The starting design is an antibody Fv that sits against a mostly helical surface of its target, a DUF86 domain-containing protein from Bacteroidota. All structures and binding outcomes here are computed, not measured.

Target sequence: MRDERVYMQDIIESIELIFNYIGEKTEFEFSQNLLIQDAVYRSFEIIGEATANLSEEFRQKYPEVEWRLMRAMRNKLAHEYFGISSQTIYNTVQQNLPVLLTKLRHIYLSL

Starting design: VH: QITLKESGPTLVKPTQTLTLTCTFSGFLLSLRGIDVSWIRQPPGKALEWLALILWNNDKHNNPSLKSRLTVTKDTSKNQVVLTMTNMDPVDTATYYCARVTFTGSLNYWGQGTLVTVSS VL: DIQMTQSPSSLSTSVGDRVTITCRASQGINIRVAWYQQKPGKAPKLLIYEIDKLQSGVASRFSGSGSGTDFTFTISSLQPEDVATYFCQQTKDYPQTFGQGTKLEIK

In silico complex, binder last:
Amino acid sequence: MRDERVYMQDIIESIELIFNYIGEKTEFEFSQNLLIQDAVYRSFEIIGEATANLSEEFRQKYPEVEWRLMRAMRNKLAHEYFGISSQTIYNTVQQNLPVLLTKLRHIYLSL
Amino acid sequence: QITLKESGPTLVKPTQTLTLTCTFSGFLLSLRGIDVSWIRQPPGKALEWLALILWNNDKHNNPSLKSRLTVTKDTSKNQVVLTMTNMDPVDTATYYCARVTFTGSLNYWGQGTLVTVSS
Amino acid sequence: DIQMTQSPSSLSTSVGDRVTITCRASQGINIRVAWYQQKPGKAPKLLIYEIDKLQSGVASRFSGSGSGTDFTFTISSLQPEDVATYFCQQTKDYPQTFGQGTKLEIK
Repeated sequence: MRDERVYMQDIIESIELIFNYIGEKTEFEFSQNLLIQDAVYRSFEIIGEATANLSEEFRQKYPEVEWRLMRAMRNKLAHEYFGISSQTIYNTVQQNLPVLLTKLRHIYLSL
Repeated sequence: QITLKESGPTLVKPTQTLTLTCTFSGFLLSLRGIDVSWIRQPPGKALEWLALILWNNDKHNNPSLKSRLTVTKDTSKNQVVLTMTNMDPVDTATYYCARVTFTGSLNYWGQGTLVTVSS
Repeated sequence: DIQMTQSPSSLSTSVGDRVTITCRASQGINIRVAWYQQKPGKAPKLLIYEIDKLQSGVASRFSGSGSGTDFTFTISSLQPEDVATYFCQQTKDYPQTFGQGTKLEIK
């Protein structure tokens, strides 16, 4: 349980950092800033690694969380070539992470 | 440098409605994950948690004050607004706004504003 | 509502002494406790969160411990600038609630 709390902290903090890095940038502004793109990418790597470290038992306890999405972003971003466009990353951040953050924060308060 | 500042009237008559504004500087309320709480402290007494507005606009009011409290957010002005109806002398307190972390702790506080409720 | 009972209500001790303040929650709050310092006329300042985590910029002489319902805040060696009122807070459930405070003075 303490280890799960640490991994959940890493996930939540990394999601909050992604929102801070992007700020109010448009998709176009994001696409023009390779440093911010790299920072967002690294934050998704941390999310994926921390998710993989959570026990299967823990993940099964909270099926409302899309754990596969969180792990899949790490794998997608591990391509040698441009496997994911800046548009896909930006859309994931804007469309998926807000609901995910809400769910994760709620779970964290119960741990 | 992140700062929060409460503004509004310092003297209110019983039954009137209090409106307090919390203005953020050095940080954008429009960022996701930014939660804001209101707390008050009667002179010489303990802190009392009043309300919370989450970044996703979910709201939680202290049940003891439930329908008296309204919290809103205006991201264009970088402000959070507390409205408290039907003020009474027992509501005399210093009112604070604070940023809330995901752990529930209050890591940035405004300076506070004393609101006195009397005839 | 979760009640936080803080003790002692006041404490007078000497510079260099070890200071201990306790809080008891009316029900289990897991690790969801924070500690604040408040000087007269000022807003509270966060010192400790989640039992024992030190807020950034806070001196290492401040520490916390405990579990479940019983929590302790410690100043390892009291300094003159530590004269203040200290509050605990439970951060587990809404409404969040605070201890009544401990006024710390130097003899």

Binder residues carry H: (heavy chain) or L: (light chain), and target residues have no prefix. Numbering is sequential along each chain.

In CDR-H1, H:L28, H:S30 and H:L31 lie along N20, G23 and E24. Target R105 forms a salt bridge with H:D35 and a hydrogen bond with the backbone of H:G33. H:W55 in CDR-H2 rests on P98 and L101, while H:F102 in CDR-H3 spans Q9, I12, E13, R105 and Y108. The light chain covers R5, Q9 and the target's C-terminal end. This design is the first baseline.

## Variant 1: H:N56S and L:E50Q

H:N56S shortens a residue that only grazes T102, and L:E50Q neutralizes a CDR-L2 glutamate that lies against Y108 and hydrogen-bonds to it. The predicted binding outlook is strongly negative, so the baseline stays.

The model finds no reliable pose. Glutamine keeps roughly the shape of glutamate, so the lost charge may matter, but the effects of the two substitutions cannot be separated.

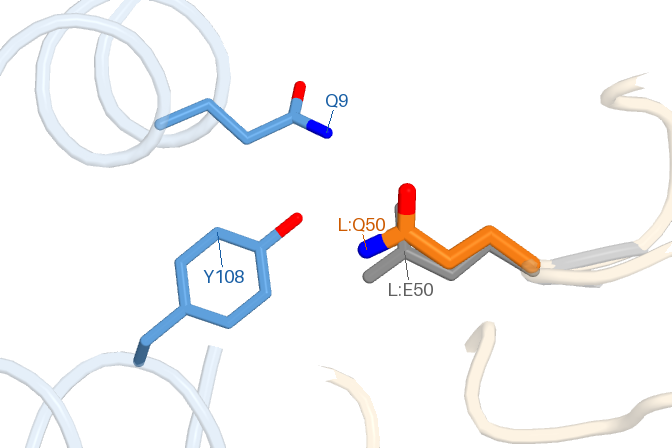
L:E50Q is overlaid on the baseline pose near Q9 and Y108, with the old side chain gray, the new one orange and target residues blue. Only one of the repeated predictions is pictured each time, with dashes for its possible hydrogen bonds; a bond that most other predictions lack is treated as absent in the text.

## Variant 2: L:R32H

L:R32H replaces a CDR-L1 arginine that rests on Y108 and L109 and hydrogen-bonds to the Y108 backbone. Following this substitution, the modeled complex shows severely impaired binding, and arginine is kept.

The variant cannot be placed with confidence. Histidine is shorter and mostly neutral, and may fail to reach the target backbone.

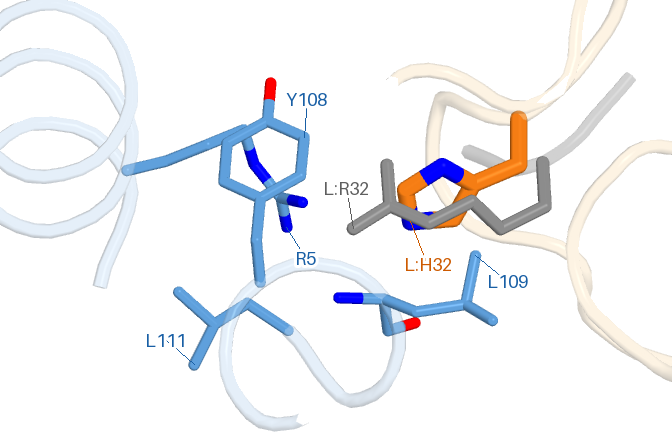
L:R32H is shown with R5, Y108, L109 and L111.

## Variant 3: L:R32Y

What is modeled here is L:R32Y, an aromatic replacement for the same arginine beside Y108 and L109, and it appears to impair binding greatly. The baseline is unchanged.

Again no dependable pose emerges. Tyrosine can donate a hydrogen bond, but its rigid ring probably cannot follow the path of a flexible arginine.

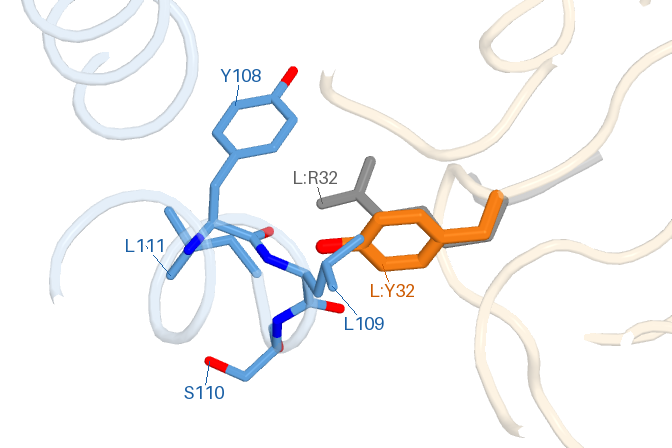
L:R32Y is overlaid on the baseline pose beside Y108, L109, S110 and L111.

## Variant 4: L:N30V and L:K53Y

L:N30V removes an amide that hydrogen-bonds to R5 and the L111 backbone, while L:K53Y replaces a lysine that hydrogen-bonds to Q9. For this pair, the model expects binding to fall sharply, and neither is kept.

The pose is too uncertain to show new contacts. Losing polar partners in both CDR-L1 and CDR-L2 is a plausible cause, though either substitution could dominate.

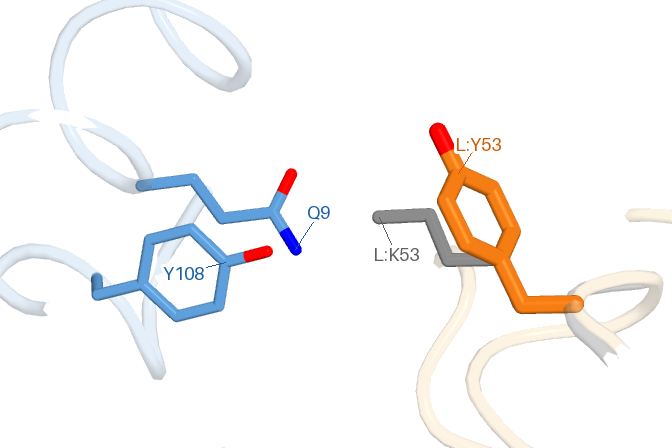
L:K53Y is overlaid on the baseline pose near Q9 and Y108.

## Variant 5: H:R32P

H:R32P replaces a CDR-H1 arginine that leans on F19 and P98 and hydrogen-bonds to Q94. Under this variant, interaction with the target is predicted to be favored, and it becomes the baseline.

Proline keeps the F19 and P98 contacts without the Q94 bond. Elsewhere, H:L28 gains G23 and H:W55 gains T102, while H:S30 loses its hydrogen bond to E24 and L:R32 leaves L109. A compact nonpolar ring likely suits this hydrophobic patch and may also stiffen the loop.

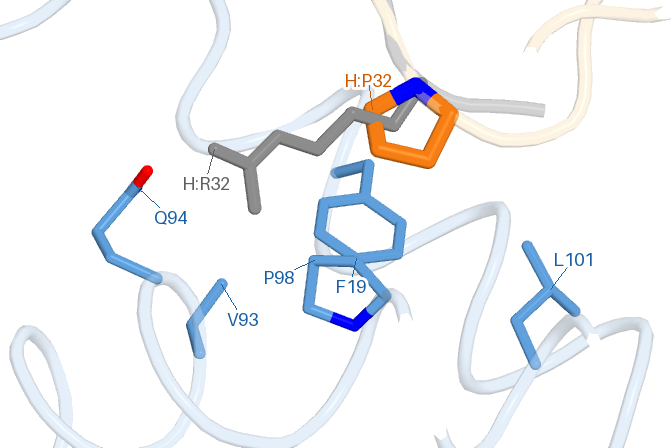
H:R32P is shown with F19, V93, Q94, P98 and L101.

## Variant 6: L:R32L

L:R32L removes the arginine that contacts Y108 and bonds to its backbone, but also sits near the like charge of R5. The resulting complex is predicted to bind far less tightly than the baseline, so the substitution is dropped.

Leucine touches L109 instead, and the pose shifts: H:W55 loses T102, and H:F102 loses Q9 and E13. Taken with the histidine and tyrosine results, this suggests that arginine's reach and backbone bond help position the Fv, outweighing any repulsion from R5.

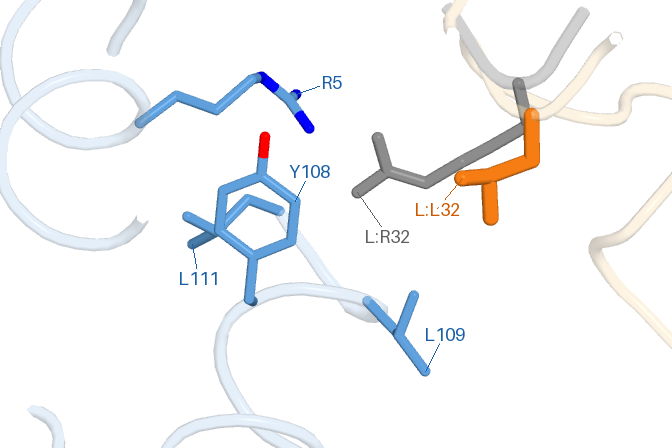
L:R32L is shown with R5, Y108, L109 and L111.

## Variant 7: H:W55T

H:W55T puts a small polar residue in place of the tryptophan now resting on P98 and T102. The computed binding outlook is negative, and the baseline stands.

Threonine only brushes T102. It is probably too short to cover the helix surface that the ring reaches.

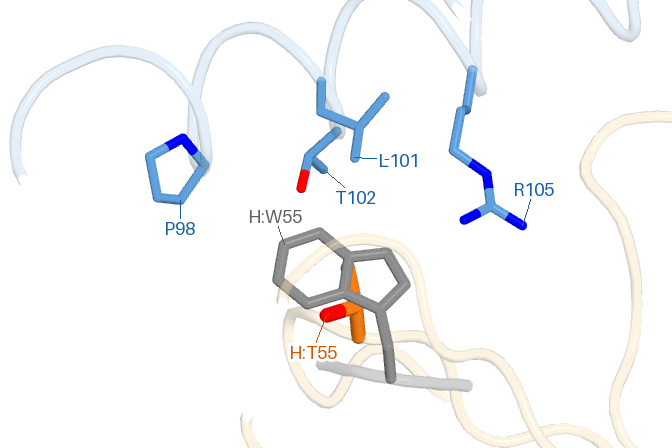
H:W55T is shown with P98, L101, T102 and R105.

## Variant 8: L:N30I

L:N30I replaces the asparagine that hydrogen-bonds to the L111 backbone. Following this substitution, the complex shows essentially unchanged predicted binding, and the baseline keeps asparagine.

Isoleucine makes glancing contact with R5, L109, S110 and L111, and L:R32 regains L109. The hydrogen bond seems dispensable, or is offset by the new packing. This tolerance hints that L:K53Y is the costlier part of variant 4, although valine is not tested alone.

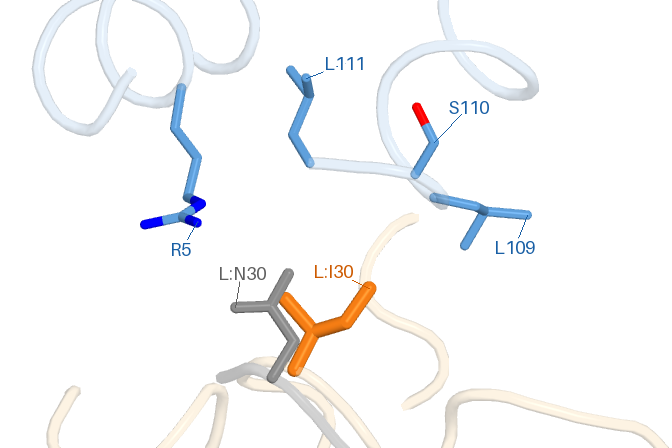
L:N30I is shown with R5, L109, S110 and L111.

## Variant 9: L:E50D

L:E50D shortens the glutamate that lies against Y108 and hydrogen-bonds to it, while preserving the charge. As modeled, it appears to impair binding severely, and it is not carried forward.

Aspartate still bonds to Y108 but no longer packs against it, and L:K53 loses its hydrogen bond to Q9. Charge alone seems insufficient: glutamate's extra methylene probably supplies packing and helps preserve the neighboring geometry.

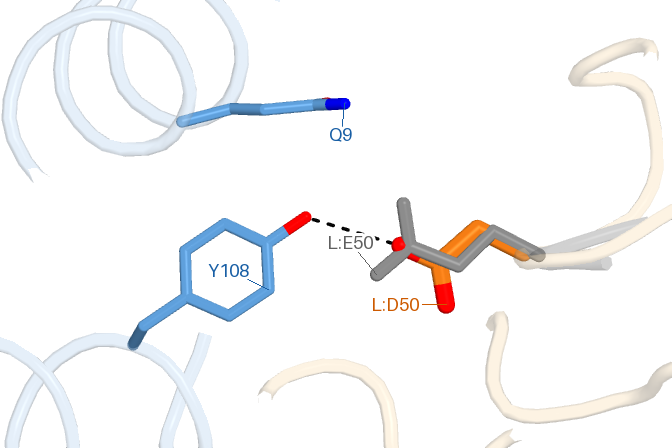
L:E50D is shown with Q9 and Y108.

## Variant 10: H:W55F

H:W55F trades the tryptophan on P98 and T102 for a smaller aromatic residue. For this substitution, the model expects binding to rise, and it joins H:R32P in the baseline.

Phenylalanine lies against L101, T102 and R105, and L:R32 recovers its contact with L109. Set beside the threonine result, this suggests that the site needs a substantial nonpolar face, with a single ring fitting better than the wider indole.

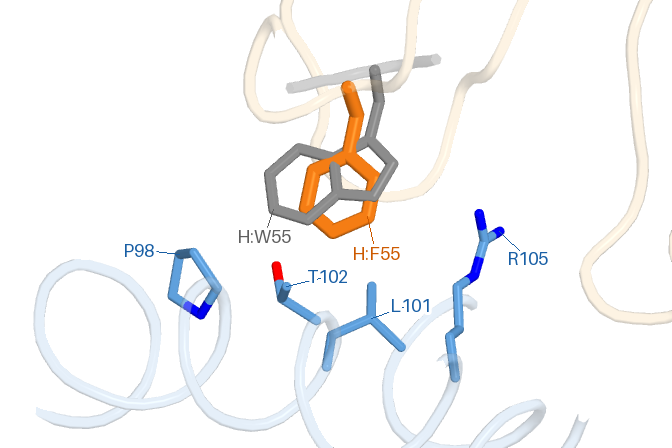
H:W55F is shown with P98, L101, T102 and R105.

## Variant 11: H:N56R

H:N56R puts a long, charged side chain where the CDR-H2 asparagine just skims T102. Under this variant, interaction with the target is predicted to be disfavored, so asparagine stays.

Arginine adds packing against V99 and T102, so the contacts do not explain the loss. One possibility is the cost of partly burying a charge with no acidic partner.

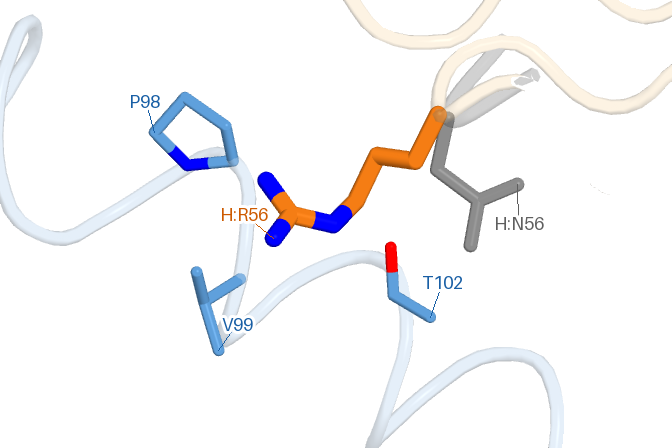
H:N56R is shown with P98, V99 and T102.

## Variant 12: H:F55M and H:F102L

H:F55M removes the ring on L101, T102 and R105, and H:F102L removes the ring spanning Q9, I12, E13, R105 and Y108. This complex is computed to bind much less tightly than the baseline, which keeps both rings.

No trustworthy pose is found. Both replacements are hydrophobic, so aromatic shape probably matters at one or both positions.

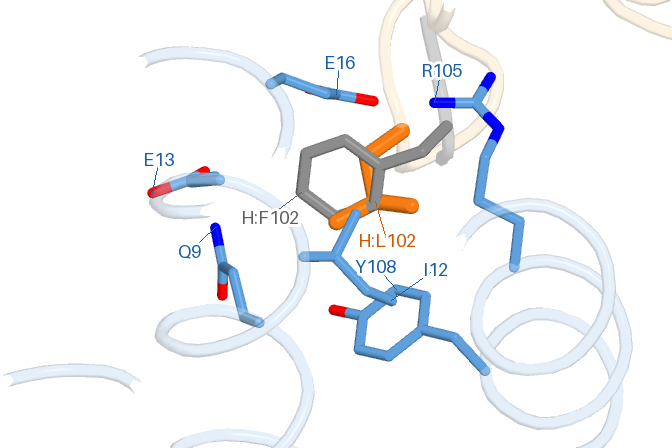
H:F102L is shown with Q9, I12, E13, E16, R105 and Y108.

## Variant 13: H:F102E

H:F102E places an acid where the CDR-H3 ring meets I12, Y108 and their neighbors. The predicted binding outlook is strongly negative, and the substitution is set aside.

The model cannot settle on a pose. Glutamate likely gives up the broad packing of the ring while bringing negative charge close to E13 and E16.

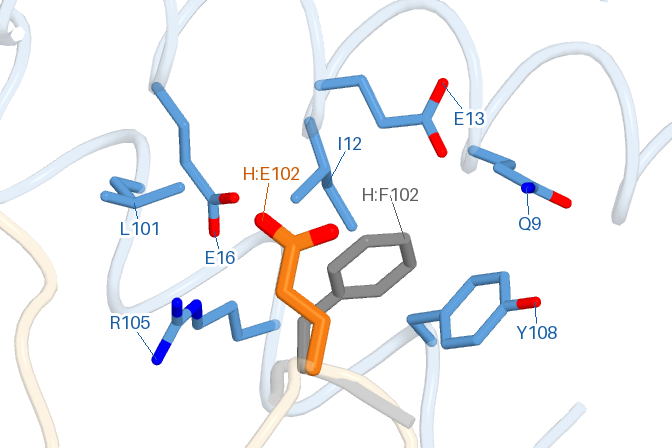
H:F102E is overlaid on the baseline pose among Q9, I12, E13, E16, L101, R105 and Y108.

## Variant 14: H:L31R and H:G33S

H:L31R replaces a leucine now lying on F19 and G23, and H:G33S adds a side chain to the glycine whose backbone bonds to R105. Following these substitutions, the modeled complex shows greatly impaired binding, and neither is retained.

H:R31 forms a salt bridge with E24, H:S33 keeps the R105 bond and touches E16, and L:N30 gains a hydrogen bond to R5. These gains do not account for the outcome. Lost leucine packing or strain at the former glycine could be responsible, but neither is isolated.

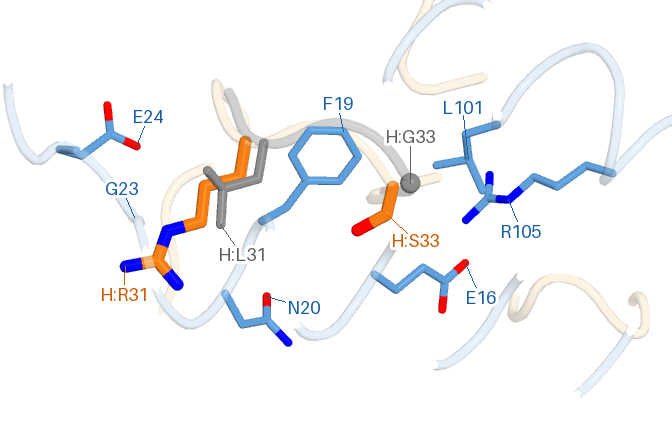
H:L31R and H:G33S are shown with E16, F19, N20, G23, E24, L101 and R105.

## Variant 15: H:S30R and H:F102Y

H:S30R lengthens a serine that now scarcely reaches E24, and H:F102Y adds a hydroxyl to the ring on Q9, I12, E13, R105 and Y108. Modeled together, they appear to enhance binding, and both enter the baseline.

H:R30 lies against E24 and forms a salt bridge with it. H:Y102 keeps the ring's contacts and adds a hydrogen bond to E13, while L:E50 gains one to Q9. Each substitution engages a target acid without sacrificing packing, which may explain the gain, though neither can be credited alone.

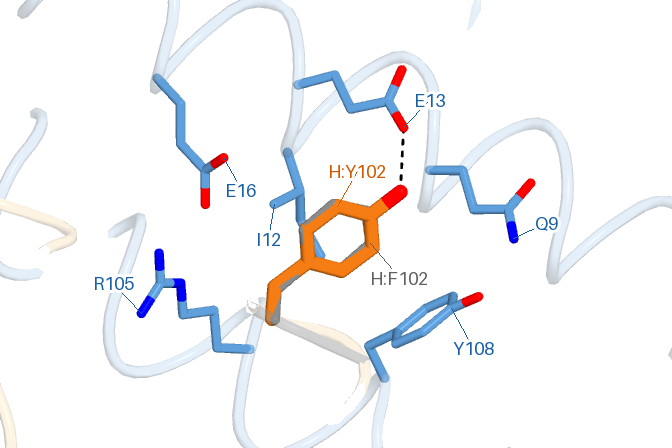
H:F102Y is shown with Q9, I12, E13, E16, R105 and Y108.

## Variant 16: H:T103W and L:E50L

H:T103W enlarges a CDR-H3 residue in light contact with Y108 and L109. L:E50L removes the glutamate that rests on Y108 and hydrogen-bonds to it and to Q9. For this pair, the model expects binding to fall steeply, and the baseline stays.

There is no reliable pose to inspect. Tryptophan may crowd Y108, and leucine cannot make glutamate's hydrogen bonds. The latter fits the other L:E50 variants, but the cause remains unresolved.

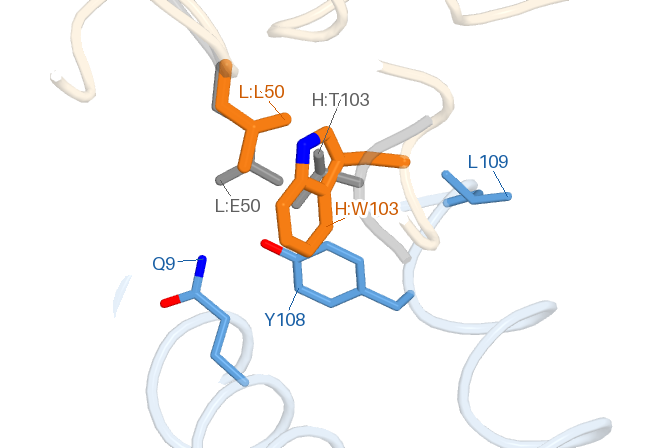
L:E50L and H:T103W are overlaid on the baseline pose near Q9, Y108 and L109.

## The resulting design and the target's preferences

The best design is variant 15, which carries H:S30R, H:R32P, H:W55F and H:F102Y. Its predicted binding is far better than that of the starting design, and its interface is modeled with confidence.

Final design: VH: QITLKESGPTLVKPTQTLTLTCTFSGFLLRLPGIDVSWIRQPPGKALEWLALILFNNDKHNNPSLKSRLTVTKDTSKNQVVLTMTNMDPVDTATYYCARVTYTGSLNYWGQGTLVTVSS VL: DIQMTQSPSSLSTSVGDRVTITCRASQGINIRVAWYQQKPGKAPKLLIYEIDKLQSGVASRFSGSGSGTDFTFTISSLQPEDVATYFCQQTKDYPQTFGQGTKLEIK

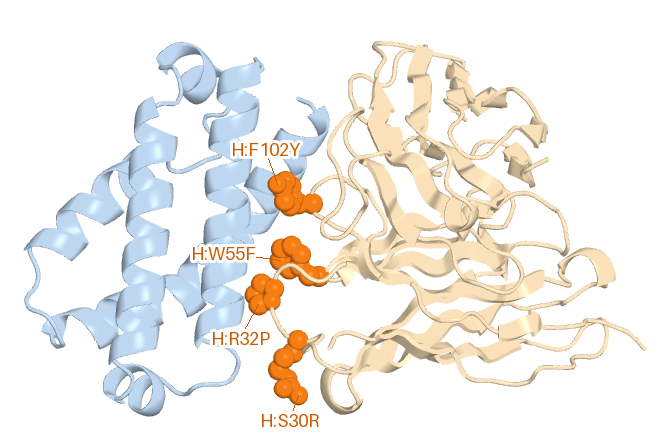
The whole final complex is shown with the target pale blue, the binder pale orange and the side chains that differ from the start as orange spheres.

On the heavy chain, the predictions favor aromatic rings against the target's helices: phenylalanine at H:55 beside L101, T102 and R105, and a ring at H:102 across I12 and Y108. Tyrosine at H:102, bonding to E13, is favored in combination with arginine at H:30, pairing with E24. Proline at H:32 suits the F19 and P98 patch. H:G33 and H:D35 hold R105 in both the starting and final designs, although H:D35 is never varied.

On the light chain, the predictions favor keeping L:R32 and L:E50, whose long polar side chains both pack and hydrogen-bond at Y108. L:N30 tolerates isoleucine.

The predictions argue against replacing L:R32, shortening L:E50, or placing a small polar residue at H:55, an acid at H:102 or arginine at H:56. On evidence from paired substitutions only, H:L31, H:G33 and L:K53 are also best left alone. Added polar contacts look most useful against this target when the existing packing is preserved.